# Editing a minibinder against a DUF6795 domain-containing protein

The target is a DUF6795 domain-containing protein from Pseudomonadota.

Target sequence: MAKMVMFSAVSGKVLQDGKPVAGAVVEREFRWSWKSETGTDATQTDAQGVFKLPLIERSSFMGSVLPHEPNVRQTILIKHGGKTYKAWMFDKPNYKPEGEIGRPIVMTCRLEKEPTHHGDVFGICELN

Starting binder sequence: MSNKEKYLQKKLEKYKKEIEKIAKKFIQSGIKSQYLANEAKAQFQQIKKKFFKIVDKTPLPEKIKQKFKQKIRNIIVKEEYKIDKHLE

Backbone model:
Amino acid sequence: MAKMVMFSAVSGKVLQDGKPVAGAVVEREFRWSWKSETGTDATQTDAQGVFKLPLIERSSFMGSVLPHEPNVRQTILIKHGGKTYKAWMFDKPNYKPEGEIGRPIVMTCRLEKEPTHHGDVFGICELN
Amino acid sequence: MSNKEKYLQKKLEKYKKEIEKIAKKFIQSGIKSQYLANEAKAQFQQIKKKFFKIVDKTPLPEKIKQKFKQKIRNIIVKEEYKIDKHLE
């Protein structure tokens, strides 16, 4: 049974004005169009502003063999100080490992920045 | 850029303007309705579907087709952000 990547593992660091942001809540969501499935998880930044989110995979025999256009809508939000920041918005057009940016997702997120495109990913985070 | 790439670029610009007009009309209305925001986003998806069909019919290398598909995705995400910001 083929495994399809919904969201690659993420590591990152949250800063504000050059200083680590501890205890920020990092919320992740995916929306898998084929199955109409939504999944969520969350973590918090540590004392150094670091966070990690695990790989999310799904299996489906029918999704692996039936023709369709792959699409997984991916969102990461950072919540701190009563504000919500857009860390990552991307429509993943494949189910491949590391299929978002072609390498492990390592991000530096500066809360003072406005969101823009970093490659094809929209948000405030620079991609290493 | 080939003539076929120039054709897709012109189609992309046409659809970009349509998407931007929809977002602008919603924001300029002053109405803060999640229902109407969702209707605008649904129109973006229909426009994307139309553009994808045109790209798929155009005889170009797959890598170039995927670049055009990604261009309209990027436009839509930016306009959806503007809509969401208006609702805040």
């Amino acid at each position: 049974m083929a495994k399809m990547v919904m969201f690659s593992a993420v590591s990152g660091k949250v800063l504000q004005d050059g200083k680590p942001v501890a205890g920020a809540v990092v919320e992740r969501e995916f929306r898998w169009s084929w199955k109409s499935e939504t999944g969520t998880d969350a973590t918090q930044t540590d004392a150094q502003g670091v966070f990690k989110l695990p790989l999310i995979e799904r299996s489906s025999f029918m999704g692996s063999v039936l023709p369709h256009e792959p699409n997984v809508r991916q969102t990461i939000l950072i919540k701190h100080g009563g504000k919500t920041y857009k860390a990552w918005m991307f429509d993943k057009p494949n189910y491949k490992p590391e299929g978002e940016i072609g390498r492990p997702i390592v991000m530096t997120c500066r809360l003072e920045k406005e969101p823009t495109h970093h490659g094809d990913v929209f948000g405030i985070c620079e991609l290493n | 850029m080939s003539n076929k790439e120039k054709y897709l670029q012109k189609k992309l610009e046409k659809y970009k303007k349509e998407i931007e007009k929809i977002a602008k009309k919603f924001i300029q209305s002053g109405i803060k309705s999640q229902y109407l925001a969702n209707e605008a986003k649904a129109q973006f998806q229909q426009i994307k579907k139309k553009f994808f069909k045109i790209v798929d019919k155009t005889p170009l290398p797959e890598k170039i087709k995927q670049k055009f598909k990604q261009k309209i995705r990027n436009i839509i995400v930016k306009e959806e952000y503007k809509i969401d910001k208006h609702l805040e």

All structures and binding outcomes here are computed predictions, not laboratory measurements.

## Design 1: K11E/F51Y

With K11E/F51Y in the binder, computed binding is essentially unchanged. Position 11 in helix 1 and position 51 in helix 2 make no lasting contact with the target before or after, which probably explains why a reversed charge and an added hydroxyl matter so little. The starting design remains the parent.

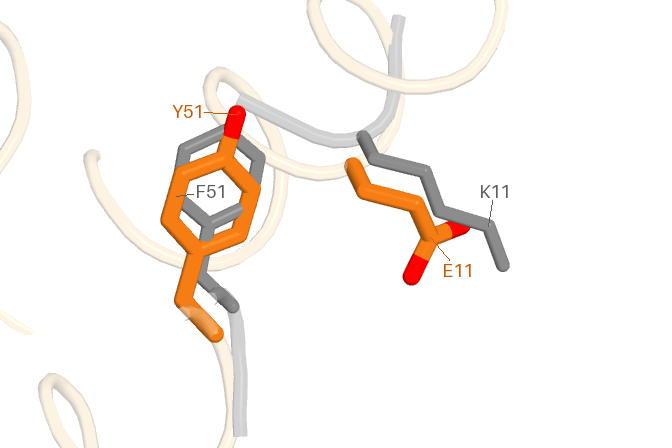
K11E/F51Y, with old side chains gray and new ones orange; target residues, blue in these close-ups, are too distant to appear. The close-ups each come from a single predicted structure, whose polar contacts are dashed; the description keeps to bonds found in a majority of the models.

## Design 2: V77I/E79Q

V77I/E79Q is a better predicted binder and becomes the parent. In helix 3, the binder's Val77 rests against the target's Met89 and Phe122. Isoleucine, one carbon larger, keeps those contacts and also reaches Phe90. Fuller coverage of these hydrophobic strand residues is the likely benefit, since position 79 stays off the interface, although the edits are not tested separately.

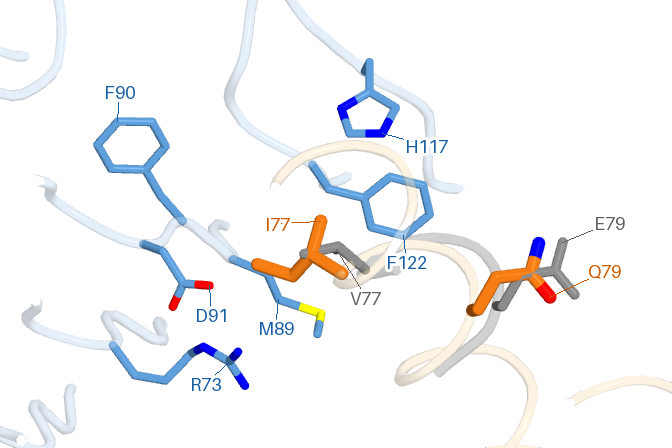
V77I/E79Q with target residues including Met89, Phe90 and Phe122.

## Design 3: R73Y/Y81Q

Computed binding goes down sharply with R73Y/Y81Q, and the parent stays. In the parent's helix 3, Arg73 forms a salt bridge with the target's Glu69 and lies against Pro93, while Tyr81 covers the target's Lys86, Pro115 and Phe122. The variant has no reliable placement on the target. Losing either the positive charge or the aromatic ring at 81 could be responsible.

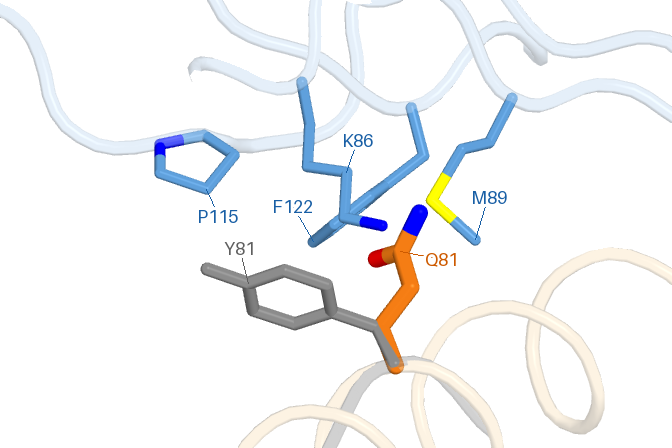
Y81Q laid onto the parent's pose, beside target Lys86, Met89, Pro115 and Phe122.

## Design 4: Q70N/E80Q/Y81L

Q70N/E80Q/Y81L ranks far worse and is dropped. These helix 3 edits shorten Gln70, which touches the target's Asp120, neutralize Glu80, which pairs with the target's Arg73, and replace Tyr81. The model cannot dock the variant with confidence. Leucine is hydrophobic but lacks a ring's flat face, which may matter, though the cause is not isolated.

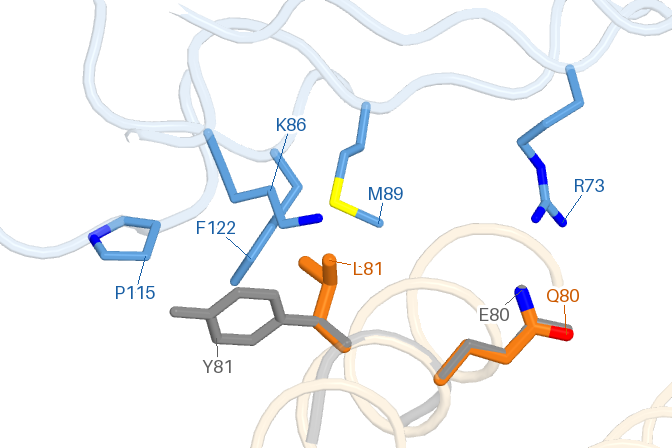
Y81L/E80Q laid onto the parent's pose, with target Arg73, Lys86, Pro115 and Phe122.

## Design 5: K69N/Q70E/Y81F

K69N/Q70E/Y81F is much less likely to bind, by the model, so the parent stands. The binder's Lys69, in helix 3, gives up the charge that pairs with the target's Glu69. Position 70 turns acidic beside the target's Asp120, and position 81 loses its hydroxyl. With no dependable pose to inspect, a poorer charge match is only a plausible explanation.

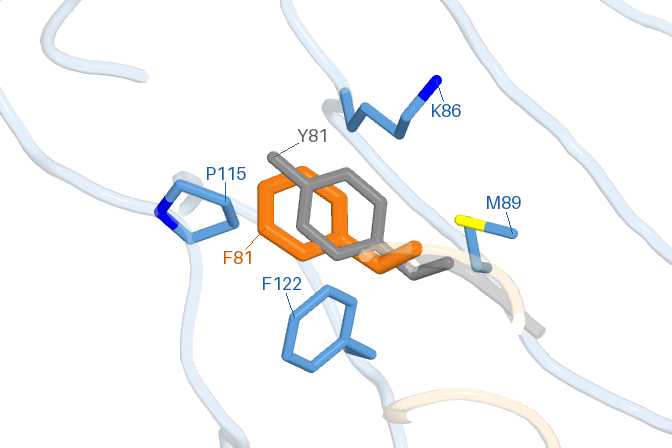
Y81F beside target Lys86, Met89, Pro115 and Phe122.

## Design 6: P61S/I77V/E80D

P61S/I77V/E80D is a poorer predicted binder and is set aside. Valine at binder position 77 no longer reaches the target's Phe90, and the shorter Asp80 only grazes the target's Arg73 where Glu80 forms a salt bridge. Position 61, in a loop, stays clear of the target. The reduced packing fits the reading of design 2, but the other edits may contribute.

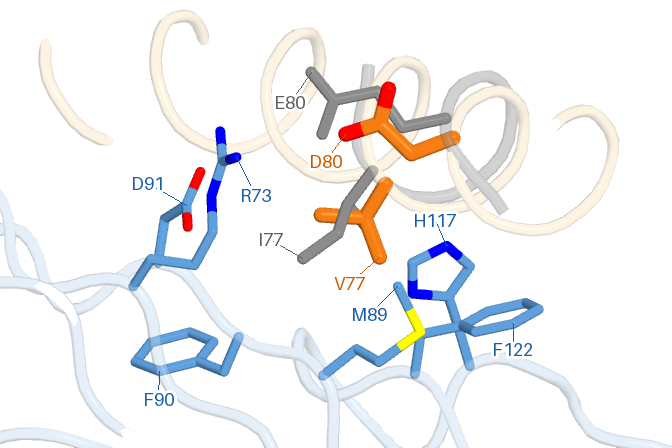
I77V/E80D with target Arg73, Met89, Phe90 and Phe122.

## Design 7: Q70W/R73N

With Q70W/R73N, the binder is predicted to bind far worse, and the parent is kept. Bulky tryptophan replaces the glutamine beside the target's Asp120, while asparagine lacks the length and charge that link the binder's Arg73 to the target's Glu69. No convincing complex emerges. The shared loss of arginine with design 3 suggests that it matters, though crowding at 70 is also possible.

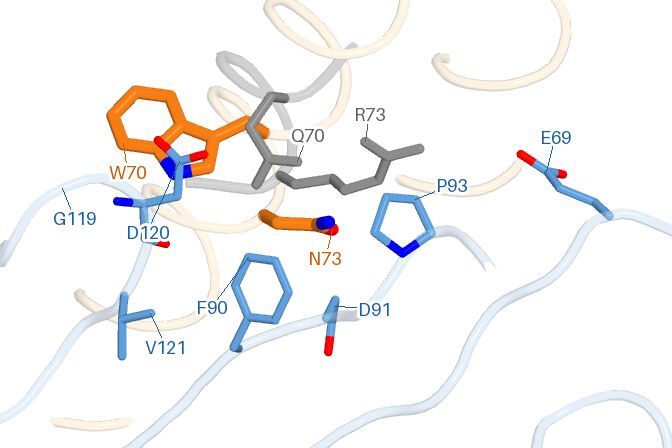
Q70W/R73N near target Glu69, Phe90, Pro93 and Asp120.

## Design 8: Q70M/E80A

Q70M/E80A ranks about level with the parent, which stays in place. The binder's flexible, nonpolar Met70 keeps glutamine's contact with the target's Asp120 and extends to Phe90 and Pro93. Ala80, meanwhile, gives up the salt bridge to the target's Arg73. A gain and a loss may cancel, or both may be small.

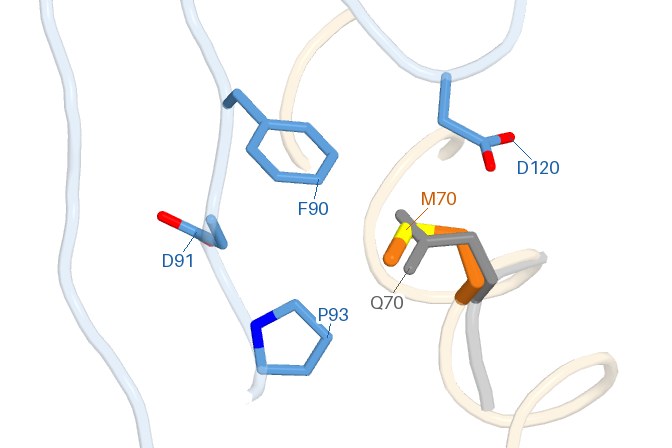
Q70M beside target Phe90, Asp91, Pro93 and Asp120.

## Design 9: Y15D/E80D

Computed binding goes up with Y15D/E80D, making this the new parent. Binder position 15, in helix 1, lies off the interface with either residue. Asp80 holds the salt bridge to the target's Arg73 here, unlike in design 6, so the shorter acid can serve in some settings. The contacts do not explain the gain.

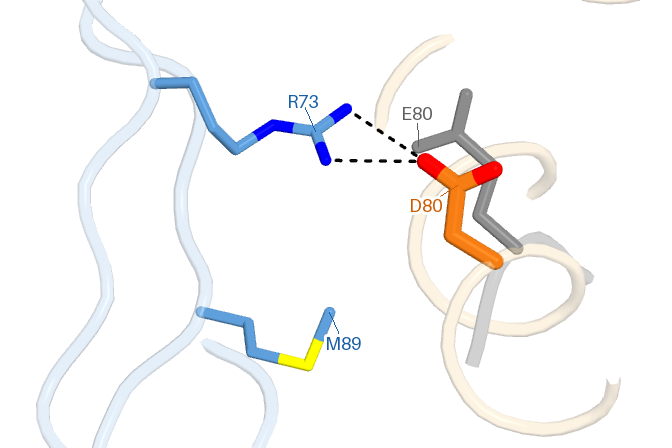
E80D beside target Arg73 and Met89.

## Design 10: A40V/Q70M/K82L

A40V/Q70M/K82L is predicted to bind better, and all three edits are carried forward. The binder's Val40 in helix 2 and Leu82 in helix 3, like the residues they replace, have no stable target contact. Met70 again adds packing against the target's Phe90 and Pro93, this time with the salt bridge at 80 intact.

Nearby, the binder's Arg73 gains hydrogen bonds to the target's Asn71 and the backbone of Pro70, and rests against Asp91. The binder's Asn74 loses a backbone hydrogen bond to the target's His117. Methionine may help seat the helix, but it cannot be given sole credit.

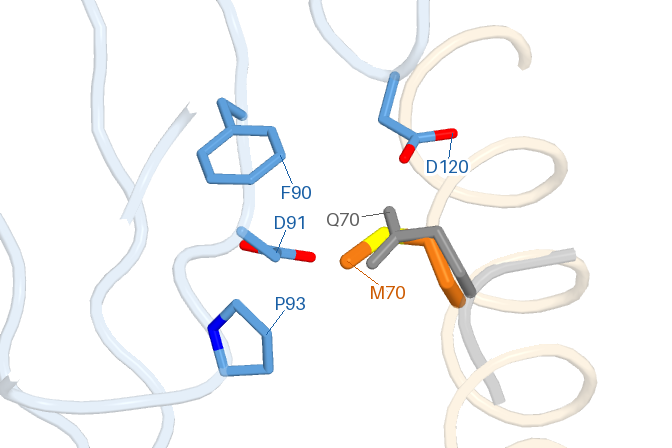
Q70M with target Phe90, Asp91, Pro93 and Asp120.

## Design 11: K48R/R73K/I77D

K48R/R73K/I77D is a much poorer predicted binder and is discarded. The parent's Lys48, in helix 2, only brushes the target's Asn71, so the other edits are likelier causes. Lysine at 73 keeps the charge but lacks arginine's branched hydrogen-bonding group. Asp77 brings a charge to where isoleucine meets the target's Met89, Phe90 and Phe122, close to its acidic Asp91. The variant's binding position is uncertain.

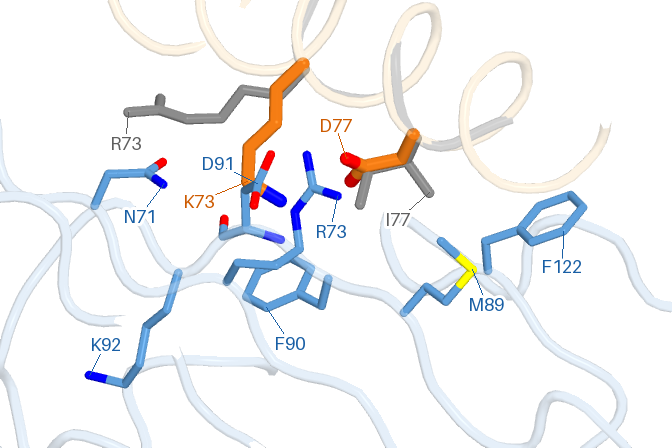
I77D/R73K laid onto the parent's pose, with target Asn71, Met89, Phe90, Asp91 and Phe122.

## Design 12: I77D/D80N

I77D/D80N sends computed binding steeply down, leaving the parent in place. Again no trustworthy pose is found. The binder's Asn80 cannot form a salt bridge with the target's Arg73, but design 8 tolerates losing that pair. Suspicion therefore falls mainly on Asp77, since burying a charge against hydrophobic side chains is costly.

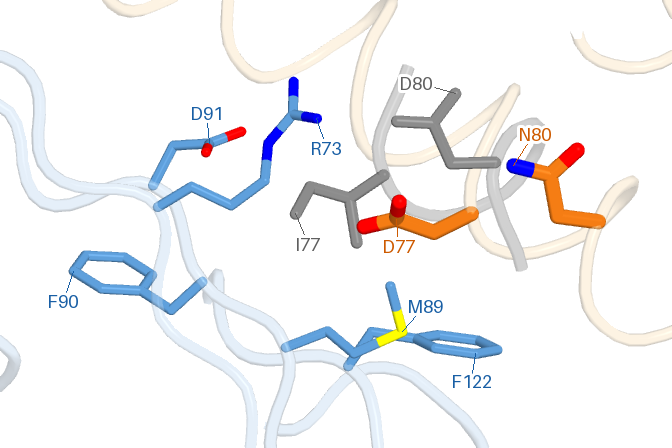
I77D/D80N with target Arg73, Met89, Phe90, Asp91 and Phe122.

## Design 13: K69N/N74Y

By the model, K69N/N74Y is less likely to bind, and it is not kept. The binder's Asn69 scarcely reaches the target's Glu69, so that salt bridge disappears. In helix 3, Tyr74 still touches the target's His117 and hydrogen-bonds to it, but loses asparagine's packing and hydrogen bond with Asp120.

Other contacts shift too. The binder's Lys48 engages the target's Asn71 and Asp91, while the binder's Lys78 leaves the target's Phe122. The new contacts apparently do not make up for those lost.

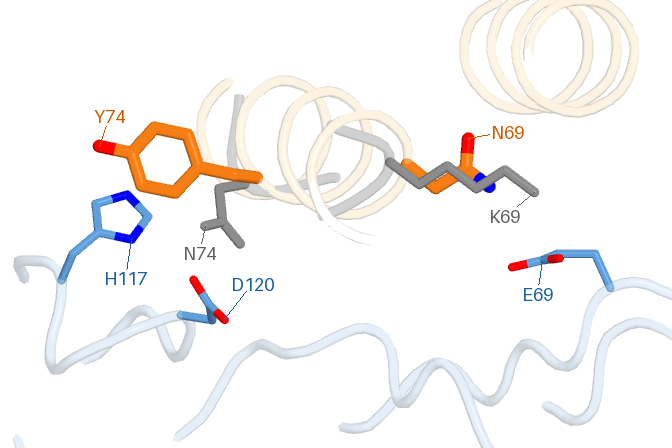
N74Y/K69N with target Glu69, His117 and Asp120.

## Design 14: Q45M/Y81I

Q45M/Y81I ranks much worse than the parent and is dropped. The binder's Gln45, in helix 2, has only a marginal contact with the target's Arg73, whereas Tyr81 spreads over the target's Lys86, Met89, Pro115 and Phe122. The variant cannot be placed reliably, most likely because compact, branched isoleucine cannot cover the same surface.

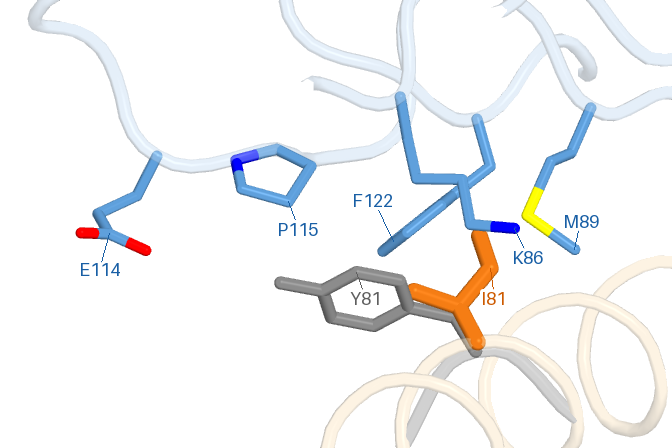
Y81I laid onto the parent's pose, among target Lys86, Met89, Pro115 and Phe122.

## Design 15: F52W/K69E/Y81F

F52W/K69E/Y81F is predicted to bind far worse, so the parent remains. The binder's Phe52, in helix 2, and Lys69 both lie against the target's Glu69. The edits enlarge the first and make the second acidic, where the binder's Asp56 already brings a negative charge close. Repulsion could explain the lack of a credible pose, but the larger ring or the hydroxyl lost at 81 may also count.

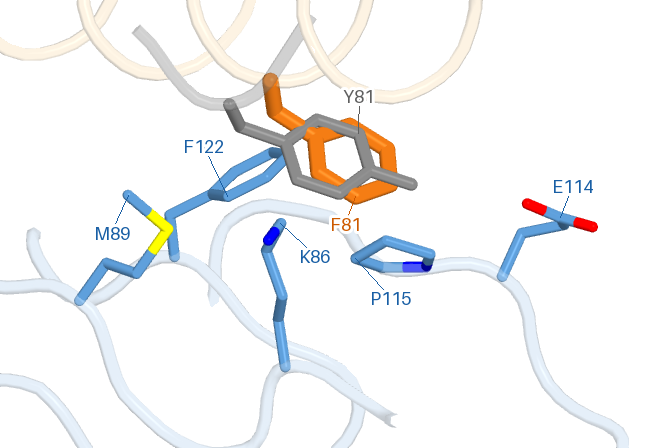
Y81F near target Lys86, Glu114, Pro115 and Phe122.

## Design 16: K69R/M70I/Y81F

Computed binding falls a long way with K69R/M70I/Y81F, and these edits are not kept. Each looks conservative: the binder retains a positive charge for the target's Glu69, a nonpolar residue for Phe90 and Pro93, and a ring for Pro115 and Phe122. Yet the model settles on no firm pose. Every design with Phe81 fares badly, hinting that the hydroxyl matters, but each also alters position 69 and another contact residue.

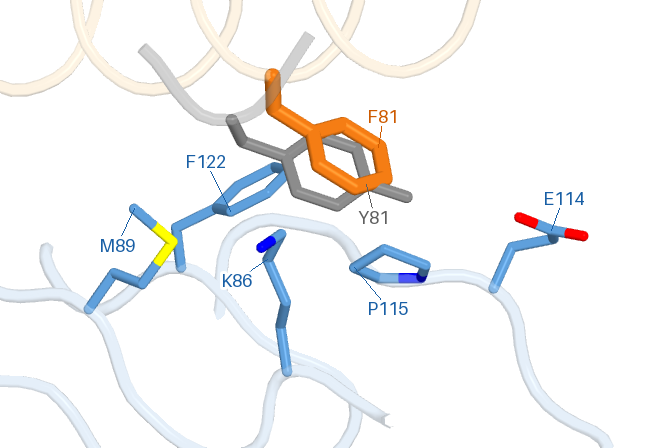
Y81F with target Lys86, Met89, Glu114, Pro115 and Phe122.

## Design 17: K69A/I77V

K69A/I77V is far less likely to bind, according to the model, and the parent is retained. The binder's Ala69 loses contact with the target's Glu69. Val77 keeps the target's Met89 and Phe122 but no longer reaches its Arg73, Phe90 or Asp91. The binder's Arg73 also loses its hydrogen bond to the backbone of the target's Pro70. Weakening charge pairing and central packing together probably loosens the whole helix's fit.

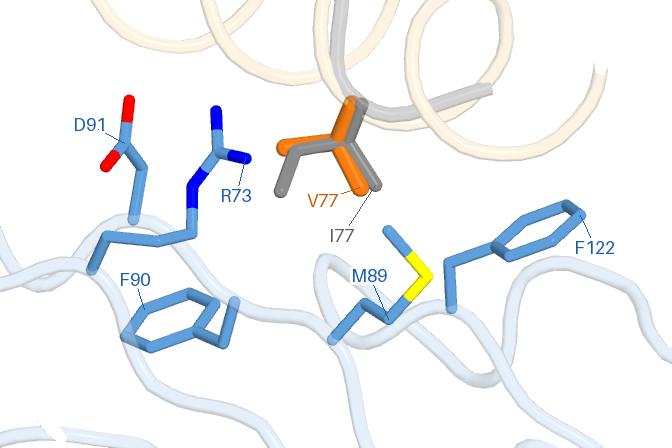
I77V with target Arg73, Met89, Phe90, Asp91 and Phe122.

## The final design

Design 10 is the best overall. It is a far better predicted binder than the start, with a confidently modelled interface, and carries Y15D/A40V/Q70M/V77I/E79Q/E80D/K82L.

Final binder sequence: MSNKEKYLQKKLEKDKKEIEKIAKKFIQSGIKSQYLANEVKAQFQQIKKKFFKIVDKTPLPEKIKQKFKMKIRNIIIKQDYLIDKHLE

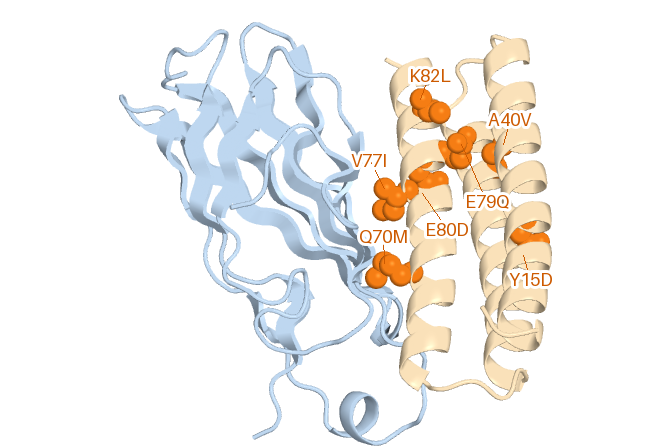
The final complex, with the target pale blue, the binder pale orange and side chains that differ from the start as orange spheres.

## What this target wants from a binder

The predictions favor an interface carried by helix 3, though edits always come in groups and individual roles are inferred. Its nonpolar center suits isoleucine at 77 against the target's Met89, Phe90 and Phe122, flexible methionine at 70 against Phe90 and Pro93, and tyrosine at 81 across Lys86, Met89, Pro115 and Phe122.

Around that center, the model favors binder Lys69 and Arg73 facing the target's Glu69, with the arginine also hydrogen-bonding to the Pro70 and Asn71 loop. The binder's Asn74 supplies a small polar partner for the target's Asp120. An acid at 80 pairs with the target's Arg73 but seems less essential.

The predictions argue against shrinking or charging position 77, removing the positive charge at 69, or replacing the binder's Arg73 or Tyr81, even with similar residues.